Biochemist: The target is the archaeal hydrogenase maturation factor HypA: MIHELQIASNLMQAVLEAAAGYDGVKKVEEVHLSIGRLTFVGEEQLRFCWQAVTEERELLKGSKLVISEEEVKVKCTSCGYQGDLEVKEDPLYHYMLPAFACPGCGSKVEIESGMGIMVRNVKLMVEDPEDDGDG

The starting minibinder is: GKPYLNVSLFNLDLLGSKPKTKNLKMSVELEAEEETEKTREAKRRLQELNEEMKGSSPEEVRIRVRELLREFLA

Computed backbone of the complex, before any changes:
């Protein structure tokens, strides 16, 4: 809950900055983000926090989070392995970096994806030039 | 129909106590369900702007996009 609240607050700040200053933007309709599997962020908790932090802001009120999950991809520069890395749900697994060893050669792999929360895009509804709007 | 801006944000990581917006890269596209001459022109100009503004700060991109959007909405 507290972790997701901080993420939602950071997201709100970023979305406000992306939308700020554009005359004619009526509302933020959708916010698209990618959540890495290694973050273990609770999607339902994040949506709840998003509603809470945006409720008092007319620009953001009612906007929807469109969330995709980013799989863990790794690359081994020693043997050229490139592919998925299976994530085990064992608490010790999270504390032991050796679980990121190349399945082909045992060398340390470079994590290409799965560890971040990234904003992909923001869909902003604008006034139709043929529409007088709310006047 | 209703047009919308699709603002793509790059290099924005939400983990941590403060988002890192200094190196944020943006591109902005205009989309509409109904294509009019006005939306087609605005879409073309935004594509040109995105190419011109590669490497520019988010503030510079926002200013240019705002000017273009005001013309589109006029």
């Amino acid at each position: 809950m507290i972790h997701e609240l901080q993420i939602a607050s950071n997201l709100m700040q970023a979305v406000l900055e992306a939308a700020a200053g554009y005359d004619g933007v009526k509302k933020v309709e959708e916010v698209h983000l990618s959540i890495g599997r290694l973050t273990f962020v609770g999607e339902e908790q994040l949506r709840f926090c998003w509603q809470a932090v945006t409720e008092e802001r007319e620009l953001l009120k009612g906007s929807k989070l469109v969330i995709s999950e980013e799989e863990v991809k790794v690359k081994c520069t020693s043997c050229g392995y490139q592919g998925d890395l299976e994530v085990k749900e064992d608490p010790l697994y999270h504390y032991m970096l050796p679980a990121f060893a190349c399945p082909g050669c045992g060398s340390k792999v470079e994590i290409e994806s799965g560890m971040g929360i990234m904003v992909r895009n923001v869909k902003l509804m604008v006034e139709d030039p043929e529409d007088d709007g709310d006047g | 129909g209703k047009p919308y801006l699709n603002v793509s944000l790059f290099n924005l990581d939400l983990l941590g106590s403060k988002p890192k917006t200094k190196n944020l890269k943006m591109s902005v596209e205009l989309e509409a369900e109904e294509e009019t001459e006005k939306t087609r022109e605005a879409k073309r100009r935004l594509q040109e702007l995105n190419e011109e503004m590669k490497g520019s700060s988010p503030e510079e991109v926002r200013i240019r996009v705002r000017e273009l959007l005001r013309e589109f909405l006029a």

Structural biologist: All structures and binding outcomes here are computed predictions, not assay results.

Biochemist: Tell me if K2R/L73F in the binder compromises binding.

Structural biologist: Yes, predicted binding is compromised. Binder K2 has no lasting contact, while L73 rests against target G24, E127 and P129. The mutant cannot be placed reliably, so the contacts don't explain the loss. The starting design remains the parent sequence.

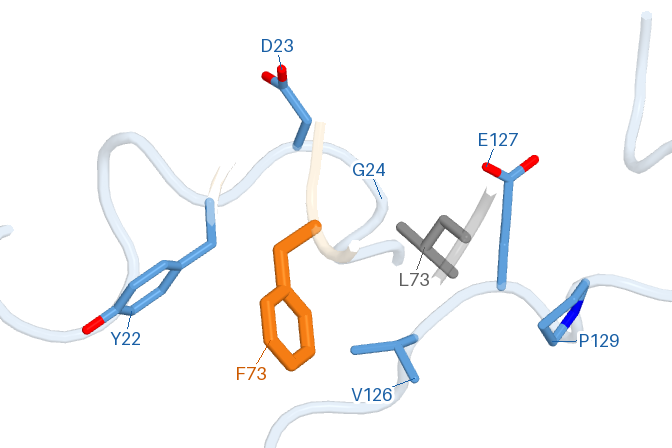
L73F overlaid on the parent pose, with the old side chain gray, the new one orange, and target residues, including G24, E127 and P129, blue. Here and below, any dashes link polar atoms that lie close in one sampled model; a bond that most other predictions lack is treated as absent in the text.

Biochemist: Does Y4K/L9R/L14I show enhanced affinity over the parent sequence?

Structural biologist: No, predicted affinity is diminished, and the pose is uncertain. In the parent's first strand, Y4 touches target K123 and L9 touches A18 and V119; loop residue L14 meets target N10, L11, I117 and V119. Positive charges may suit neither the lysine nor the nonpolar patch.

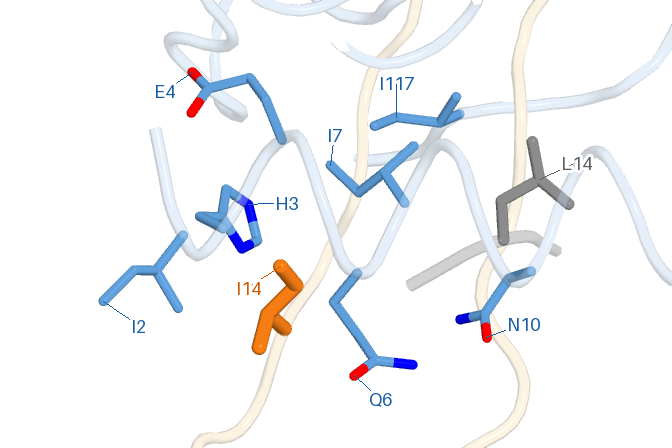
L14I overlaid on the parent pose, near target I7, N10 and I117.

Biochemist: What's the verdict on R62G/L69Q?

Structural biologist: Unfavourable, with weaker predicted binding and no dependable pose. Both original residues lean on target Y22 from the binder's second helix. Glycine removes a side chain and glutamine adds polarity, plausibly leaving that ring less well covered.

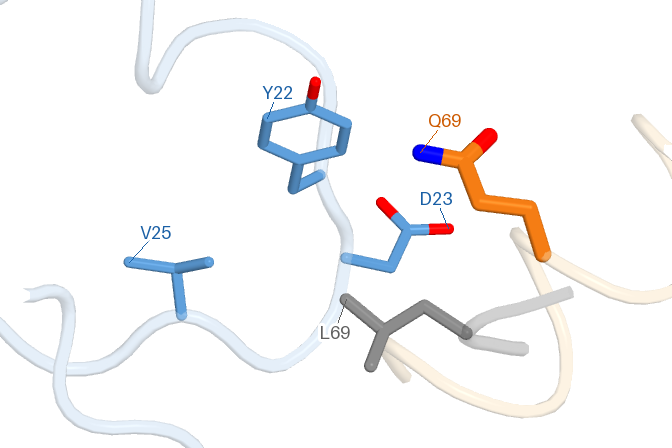
L69Q overlaid on the parent pose, near target Y22, D23 and V25.

Biochemist: Does L9A/L14E make the binder bind better?

Structural biologist: No, it is predicted to bind worse, with its placement unresolved. Both leucines cover target V119. Shrinking one and charging the other probably sacrifices hydrophobic contact.

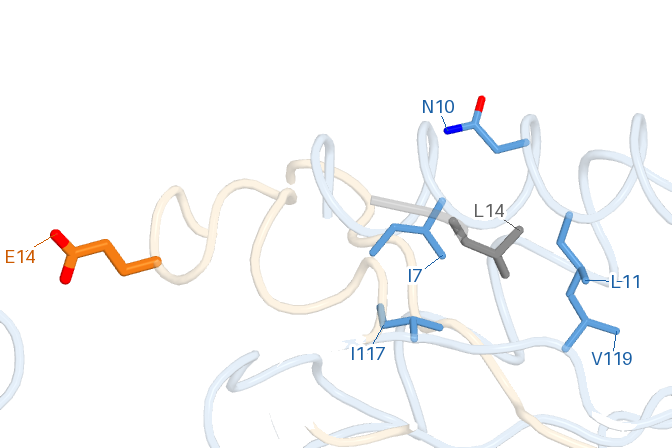
L14E overlaid on the parent pose, near target L11, I117 and V119.

Biochemist: Is K2R/P3F/V7L a stronger binder?

Structural biologist: Yes, far stronger in the prediction. Binder R2 now lies against target M125 and forms a salt bridge with E127. F3 keeps proline's backbone hydrogen bond to target V126 and shifts its packing from D128 to V126. L7 reaches beyond target L124 to A18 and Y22. Binder G1 also gains a backbone bond to target D128, and Y4 adds E29 and M125, though a few contacts elsewhere lapse. Fuller packing along the paired strands may explain the gain, but no single substitution can claim it. This becomes the parent sequence.

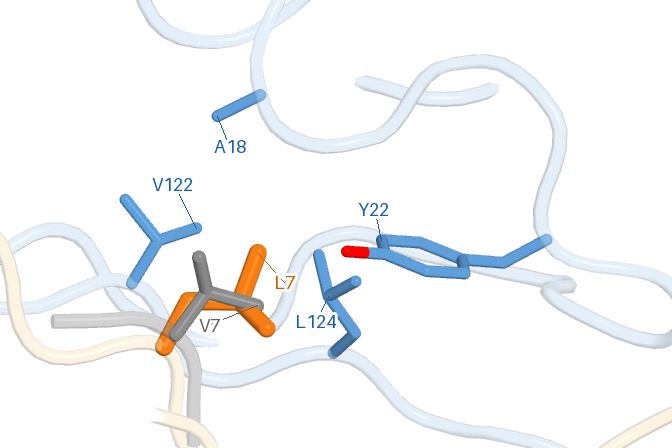
V7L among target A18, Y22, V122 and L124.

Biochemist: Tell me if F3K/L7M compromises binding.

Structural biologist: Yes, severely, according to the prediction, and no trustworthy pose emerges. Binder F3 covers target V126, and L7 fits among A18, Y22 and L124. Charged lysine and flexible methionine may fill these nonpolar sites poorly.

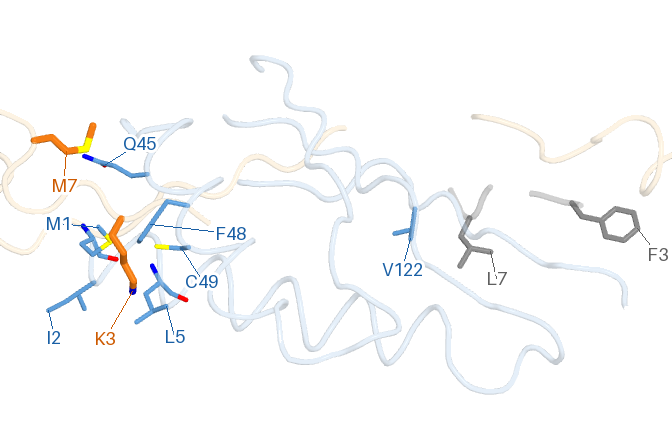
L7M and F3K overlaid on the parent pose, with target residues including F48, C49 and V122.

Biochemist: Does N6T/L73F show enhanced affinity over the parent sequence?

Structural biologist: Yes, predicted affinity is enhanced. Binder N6 only grazes target N121, whereas T6 settles against it, and threonine's branched side chain generally favours strands. F73 touches target D128 as leucine did, and binder R62 gains a hydrogen bond to the target A20 backbone. L73F was also in a weaker mutant, so its own contribution is unclear. Both substitutions carry forward.

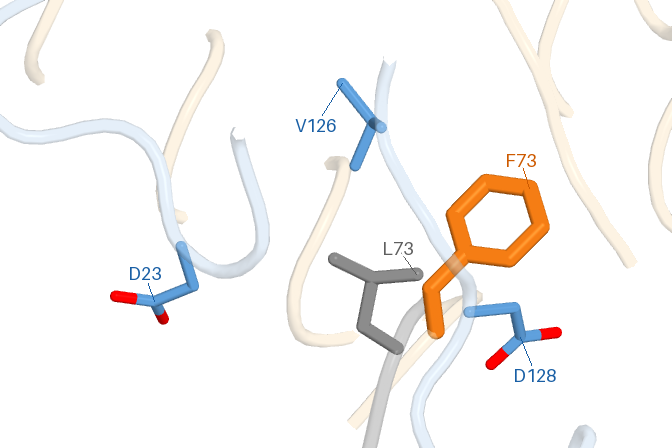
L73F beside target D23, V126 and D128.

Biochemist: What's the verdict on L5V/L7M/L15I?

Structural biologist: Very unfavourable, with much weaker predicted binding. The strand's backbone bonds at 5 and 7 survive, but V5 loses leucine's contacts with target Y22 and V126, and M7 loses A18. I15 adds target I7, T39 and G116 to I117, while binder L9 lets go of V119. Thinner packing under the strand probably outweighs the loop's gains.

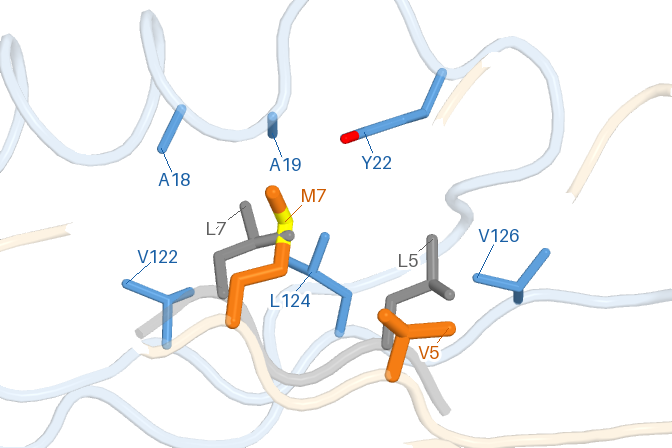
L7M and L5V near target A18, Y22, L124 and V126.

Biochemist: Does S8H/L9Y/K38R/G55D make the binder bind better?

Structural biologist: Yes, predicted binding goes up. Binder H8 rests on target N121, which serine hardly reached. Y9 preserves leucine's contact with target V119 and backbone bond to R120. R38, in the first helix, extends lysine's salt bridge with target D128 to D131, while position 55 stays off the interface. The added packing and charge pairing may help, despite lost contacts with target N10 and A20. All four enter the parent sequence.

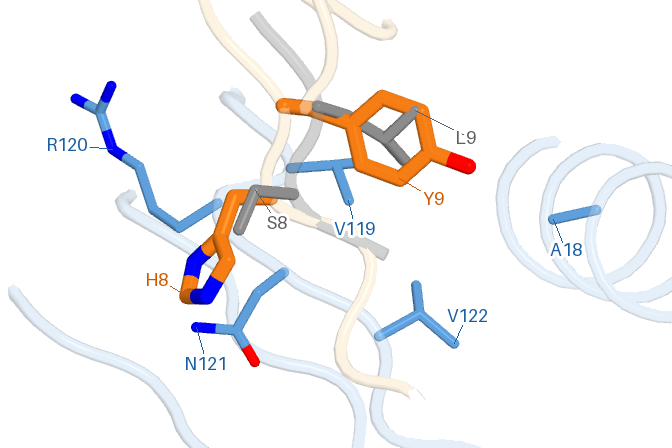
L9Y and S8H near target V119, R120 and N121.

Biochemist: Is G1I/L5Y/L15E/R70Y a stronger binder?

Structural biologist: No, it's predicted to be far weaker, with no credible pose. In the parent, G1 makes backbone bonds to target D128 and D131, L5 touches Y22 and V126, L15 touches I117, and R70 pairs with D23. Losing that salt bridge or putting charge beside I117 could each hurt.

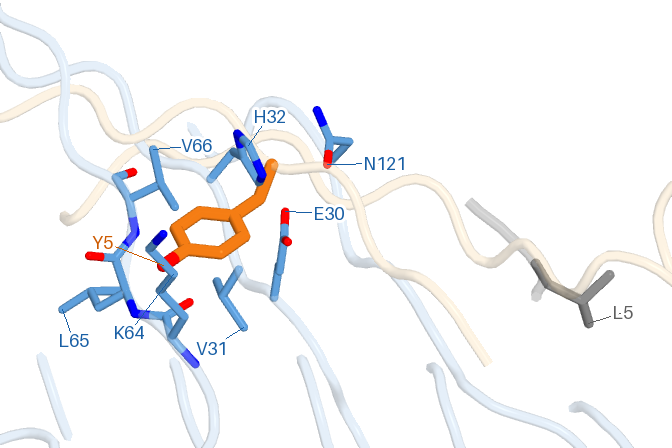
L5Y overlaid on the parent pose, with target residues including V31, H32 and N121.

Biochemist: Tell me if Y4R/T6I compromises binding.

Structural biologist: Yes, predicted binding falls sharply, and the pose is undetermined. Binder Y4 spans target E29, K123 and M125, while T6 touches N121. Arginine could pair with the glutamate, but it lacks the broad ring and brings positive charge near the lysine.

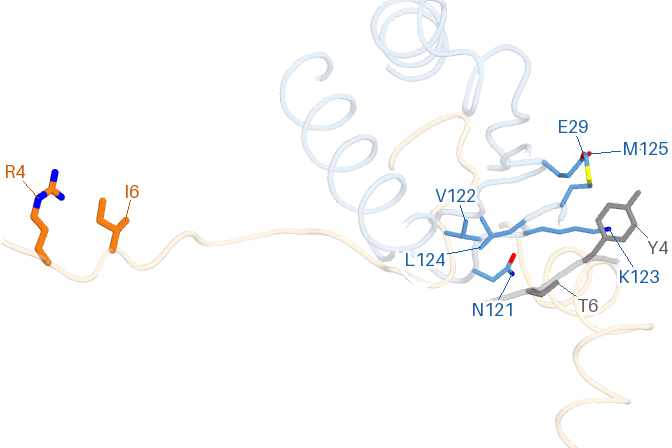
Y4R and T6I overlaid on the parent pose, near target E29, N121, K123 and M125.

Biochemist: Does L12T/G16S/V28L show enhanced affinity over the parent sequence?

Structural biologist: No, predicted affinity is greatly diminished. Binder L12 both packs against target V119 and bonds to its backbone; T12 merely brushes it, and neighbouring D13 loses its hydrogen bond to I117. S16 gives up glycine's faint contact with target N10. L28, in the second strand, sits more firmly against target Y22, but that apparently cannot offset the loosened loop.

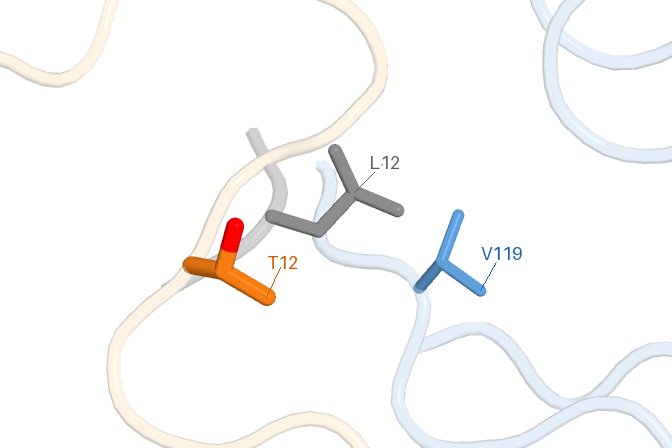
L12T beside target V119.

Biochemist: What's the verdict on Y4V/L12F/D13N/I63E?

Structural biologist: Unfavourable, with far weaker predicted binding and no reliable placement. Valine is probably too short to replace binder Y4 across target E29, K123 and M125. The parent's L12 and D13 hold target I117, M118 and V119, while I63 makes no persistent contact. The causes can't be separated.

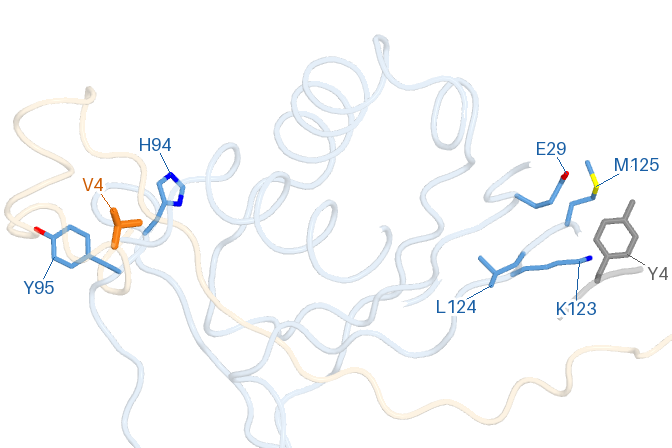
Y4V overlaid on the parent pose, near target E29, K123 and M125.

Biochemist: Does L7I/H8T/D13L/G16T make the binder bind better?

Structural biologist: No, it is predicted to bind much worse, and its pose is doubtful. In the parent, L7 meets target Y22 and L124, H8 meets N121, and G16 skims N10. Isoleucine's different branching may fit poorly, and leucine's side chain cannot replace binder D13's hydrogen bond to the target I117 backbone.

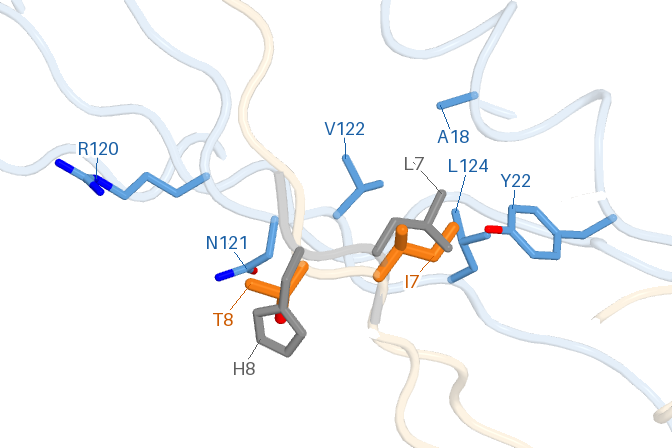
L7I and H8T near target Y22, N121 and L124.

Biochemist: Is T6I/N11G/L12F/S17P a stronger binder?

Structural biologist: No, it's predicted to bind about as well. Binder I6 keeps the contact with target N121, and F12 retains leucine's hold on V119 while adding A14. Positions 11 and 17 contribute little contact before or after. T6I and L12F are thus tolerated here, which casts suspicion on the Y4 replacements that accompanied them earlier. The parent sequence stays.

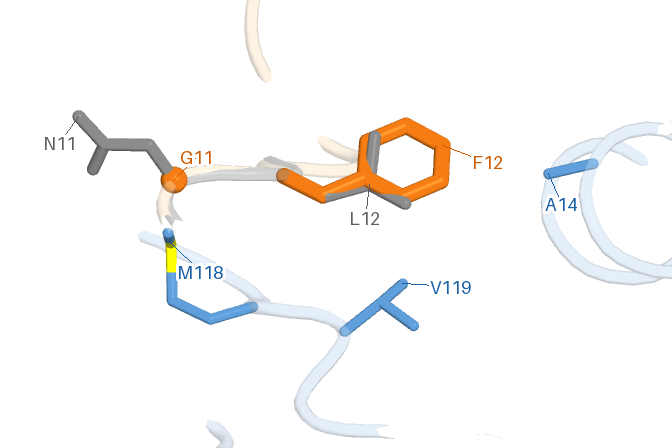
L12F and N11G near target A14, M118 and V119.

Biochemist: Tell me if T6R/N11P/L30M/K54R compromises binding.

Structural biologist: Yes, heavily, in the prediction, and the binder finds no convincing position. Of the original residues, only T6 touches the target firmly, at N121. Arginine there might be repelled by target K123, or proline might distort the binder's loop, but the contacts don't settle it.

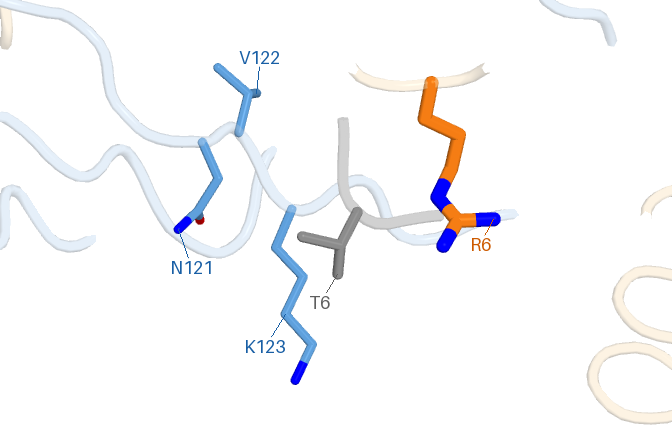
T6R overlaid on the parent pose, near target N121, V122 and K123.

Biochemist: Does F3G/Y9S/R66A/F73H show enhanced affinity over the parent sequence?

Structural biologist: No, computed affinity drops steeply, leaving no clear pose. In the parent, F3 covers target V126, Y9 covers V119, R66 bonds to the G21 backbone, and F73 touches D128. Smaller side chains probably strip away too much of this support.

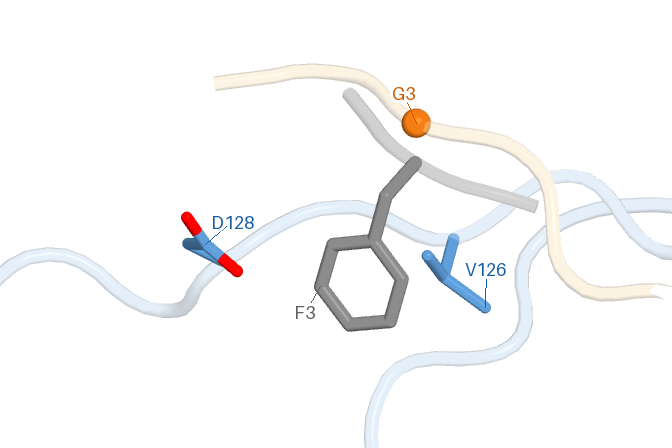
F3G near target V126 and D128.

Biochemist: What's the verdict on G1N/Y9R?

Structural biologist: Strongly unfavourable for predicted binding. Binder N1 keeps the backbone bond to target D128 but loses D131. R9 still bonds to the target R120 backbone but abandons V119, and binder D13 releases I117, despite small gains at L14 and L15. As with the earlier arginine, alanine and serine, position 9 may lack the nonpolar bulk it needs.

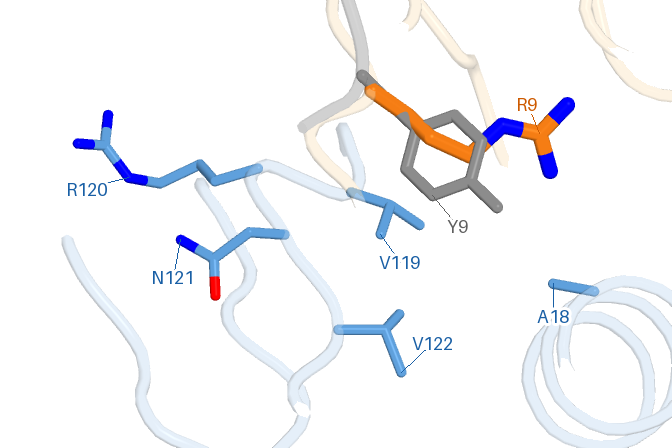
Y9R near target A18, V119 and R120.

Biochemist: Does F3K/L5F/Y9I/L69W make the binder bind better?

Structural biologist: No, it is predicted to bind far worse. Binder K3 trades packing against target V126 for a salt bridge with D128, and G1 loses its backbone bond there. F5 keeps target Y22 but swaps V126 for L124, I9 retains V119, and W69 reaches V126. The new contacts seem a poor substitute for the original fit around V126.

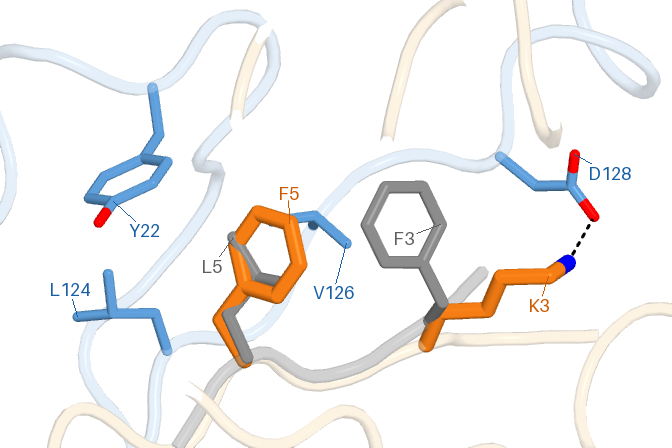
L5F and F3K near target Y22, L124, V126 and D128.

Biochemist: Which design is best overall?

Structural biologist: The parent sequence carrying K2R/P3F/N6T/V7L/S8H/L9Y/K38R/G55D/L73F, which has a confidently modelled interface and far better predicted binding than the start: GRFYLTLHYFNLDLLGSKPKTKNLKMSVELEAEEETERTREAKRRLQELNEEMKDSSPEEVRIRVRELLREFFA

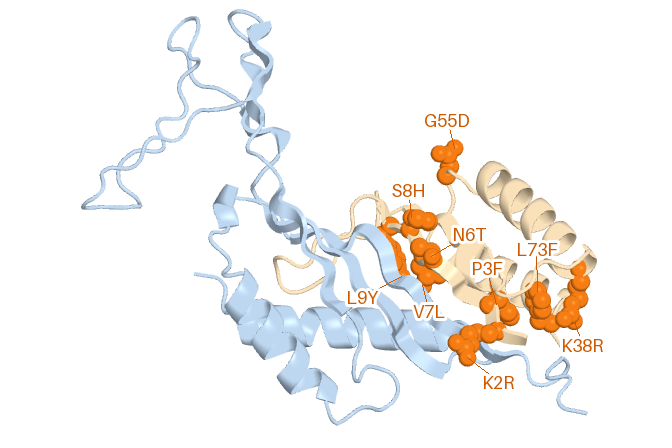
The final complex, with the target pale blue, the binder pale orange, and side chains that differ from the start as orange spheres.

Biochemist: What does this target want from a binder?

Structural biologist: The predictions favour a strand whose backbone pairs with target R120, V122, L124 and V126. Its side chains do best as phenylalanine at binder position 3, leucines at 5 and 7, and tyrosine or leucine at 9, covering target V126, Y22, L124 and V119. On the other face, they favour tyrosine at 4, threonine or isoleucine at 6, and histidine at 8.

In the binder's loop, they favour large hydrophobic residues at 12, 14 and 15 against target V119 and I117, with D13 supplying a hydrogen bond. At the edges, binder G1 and R38 engage target D128 and D131, R62 and V65 cover Y22, R66 bonds to G21, and R70 pairs with D23.

The predictions argue against shrinking or charging the hydrophobic anchors, replacing binder Y4, or exchanging L5 and L7 even for similar residues. Since the substitutions come in groups, these preferences are inferences about individual positions.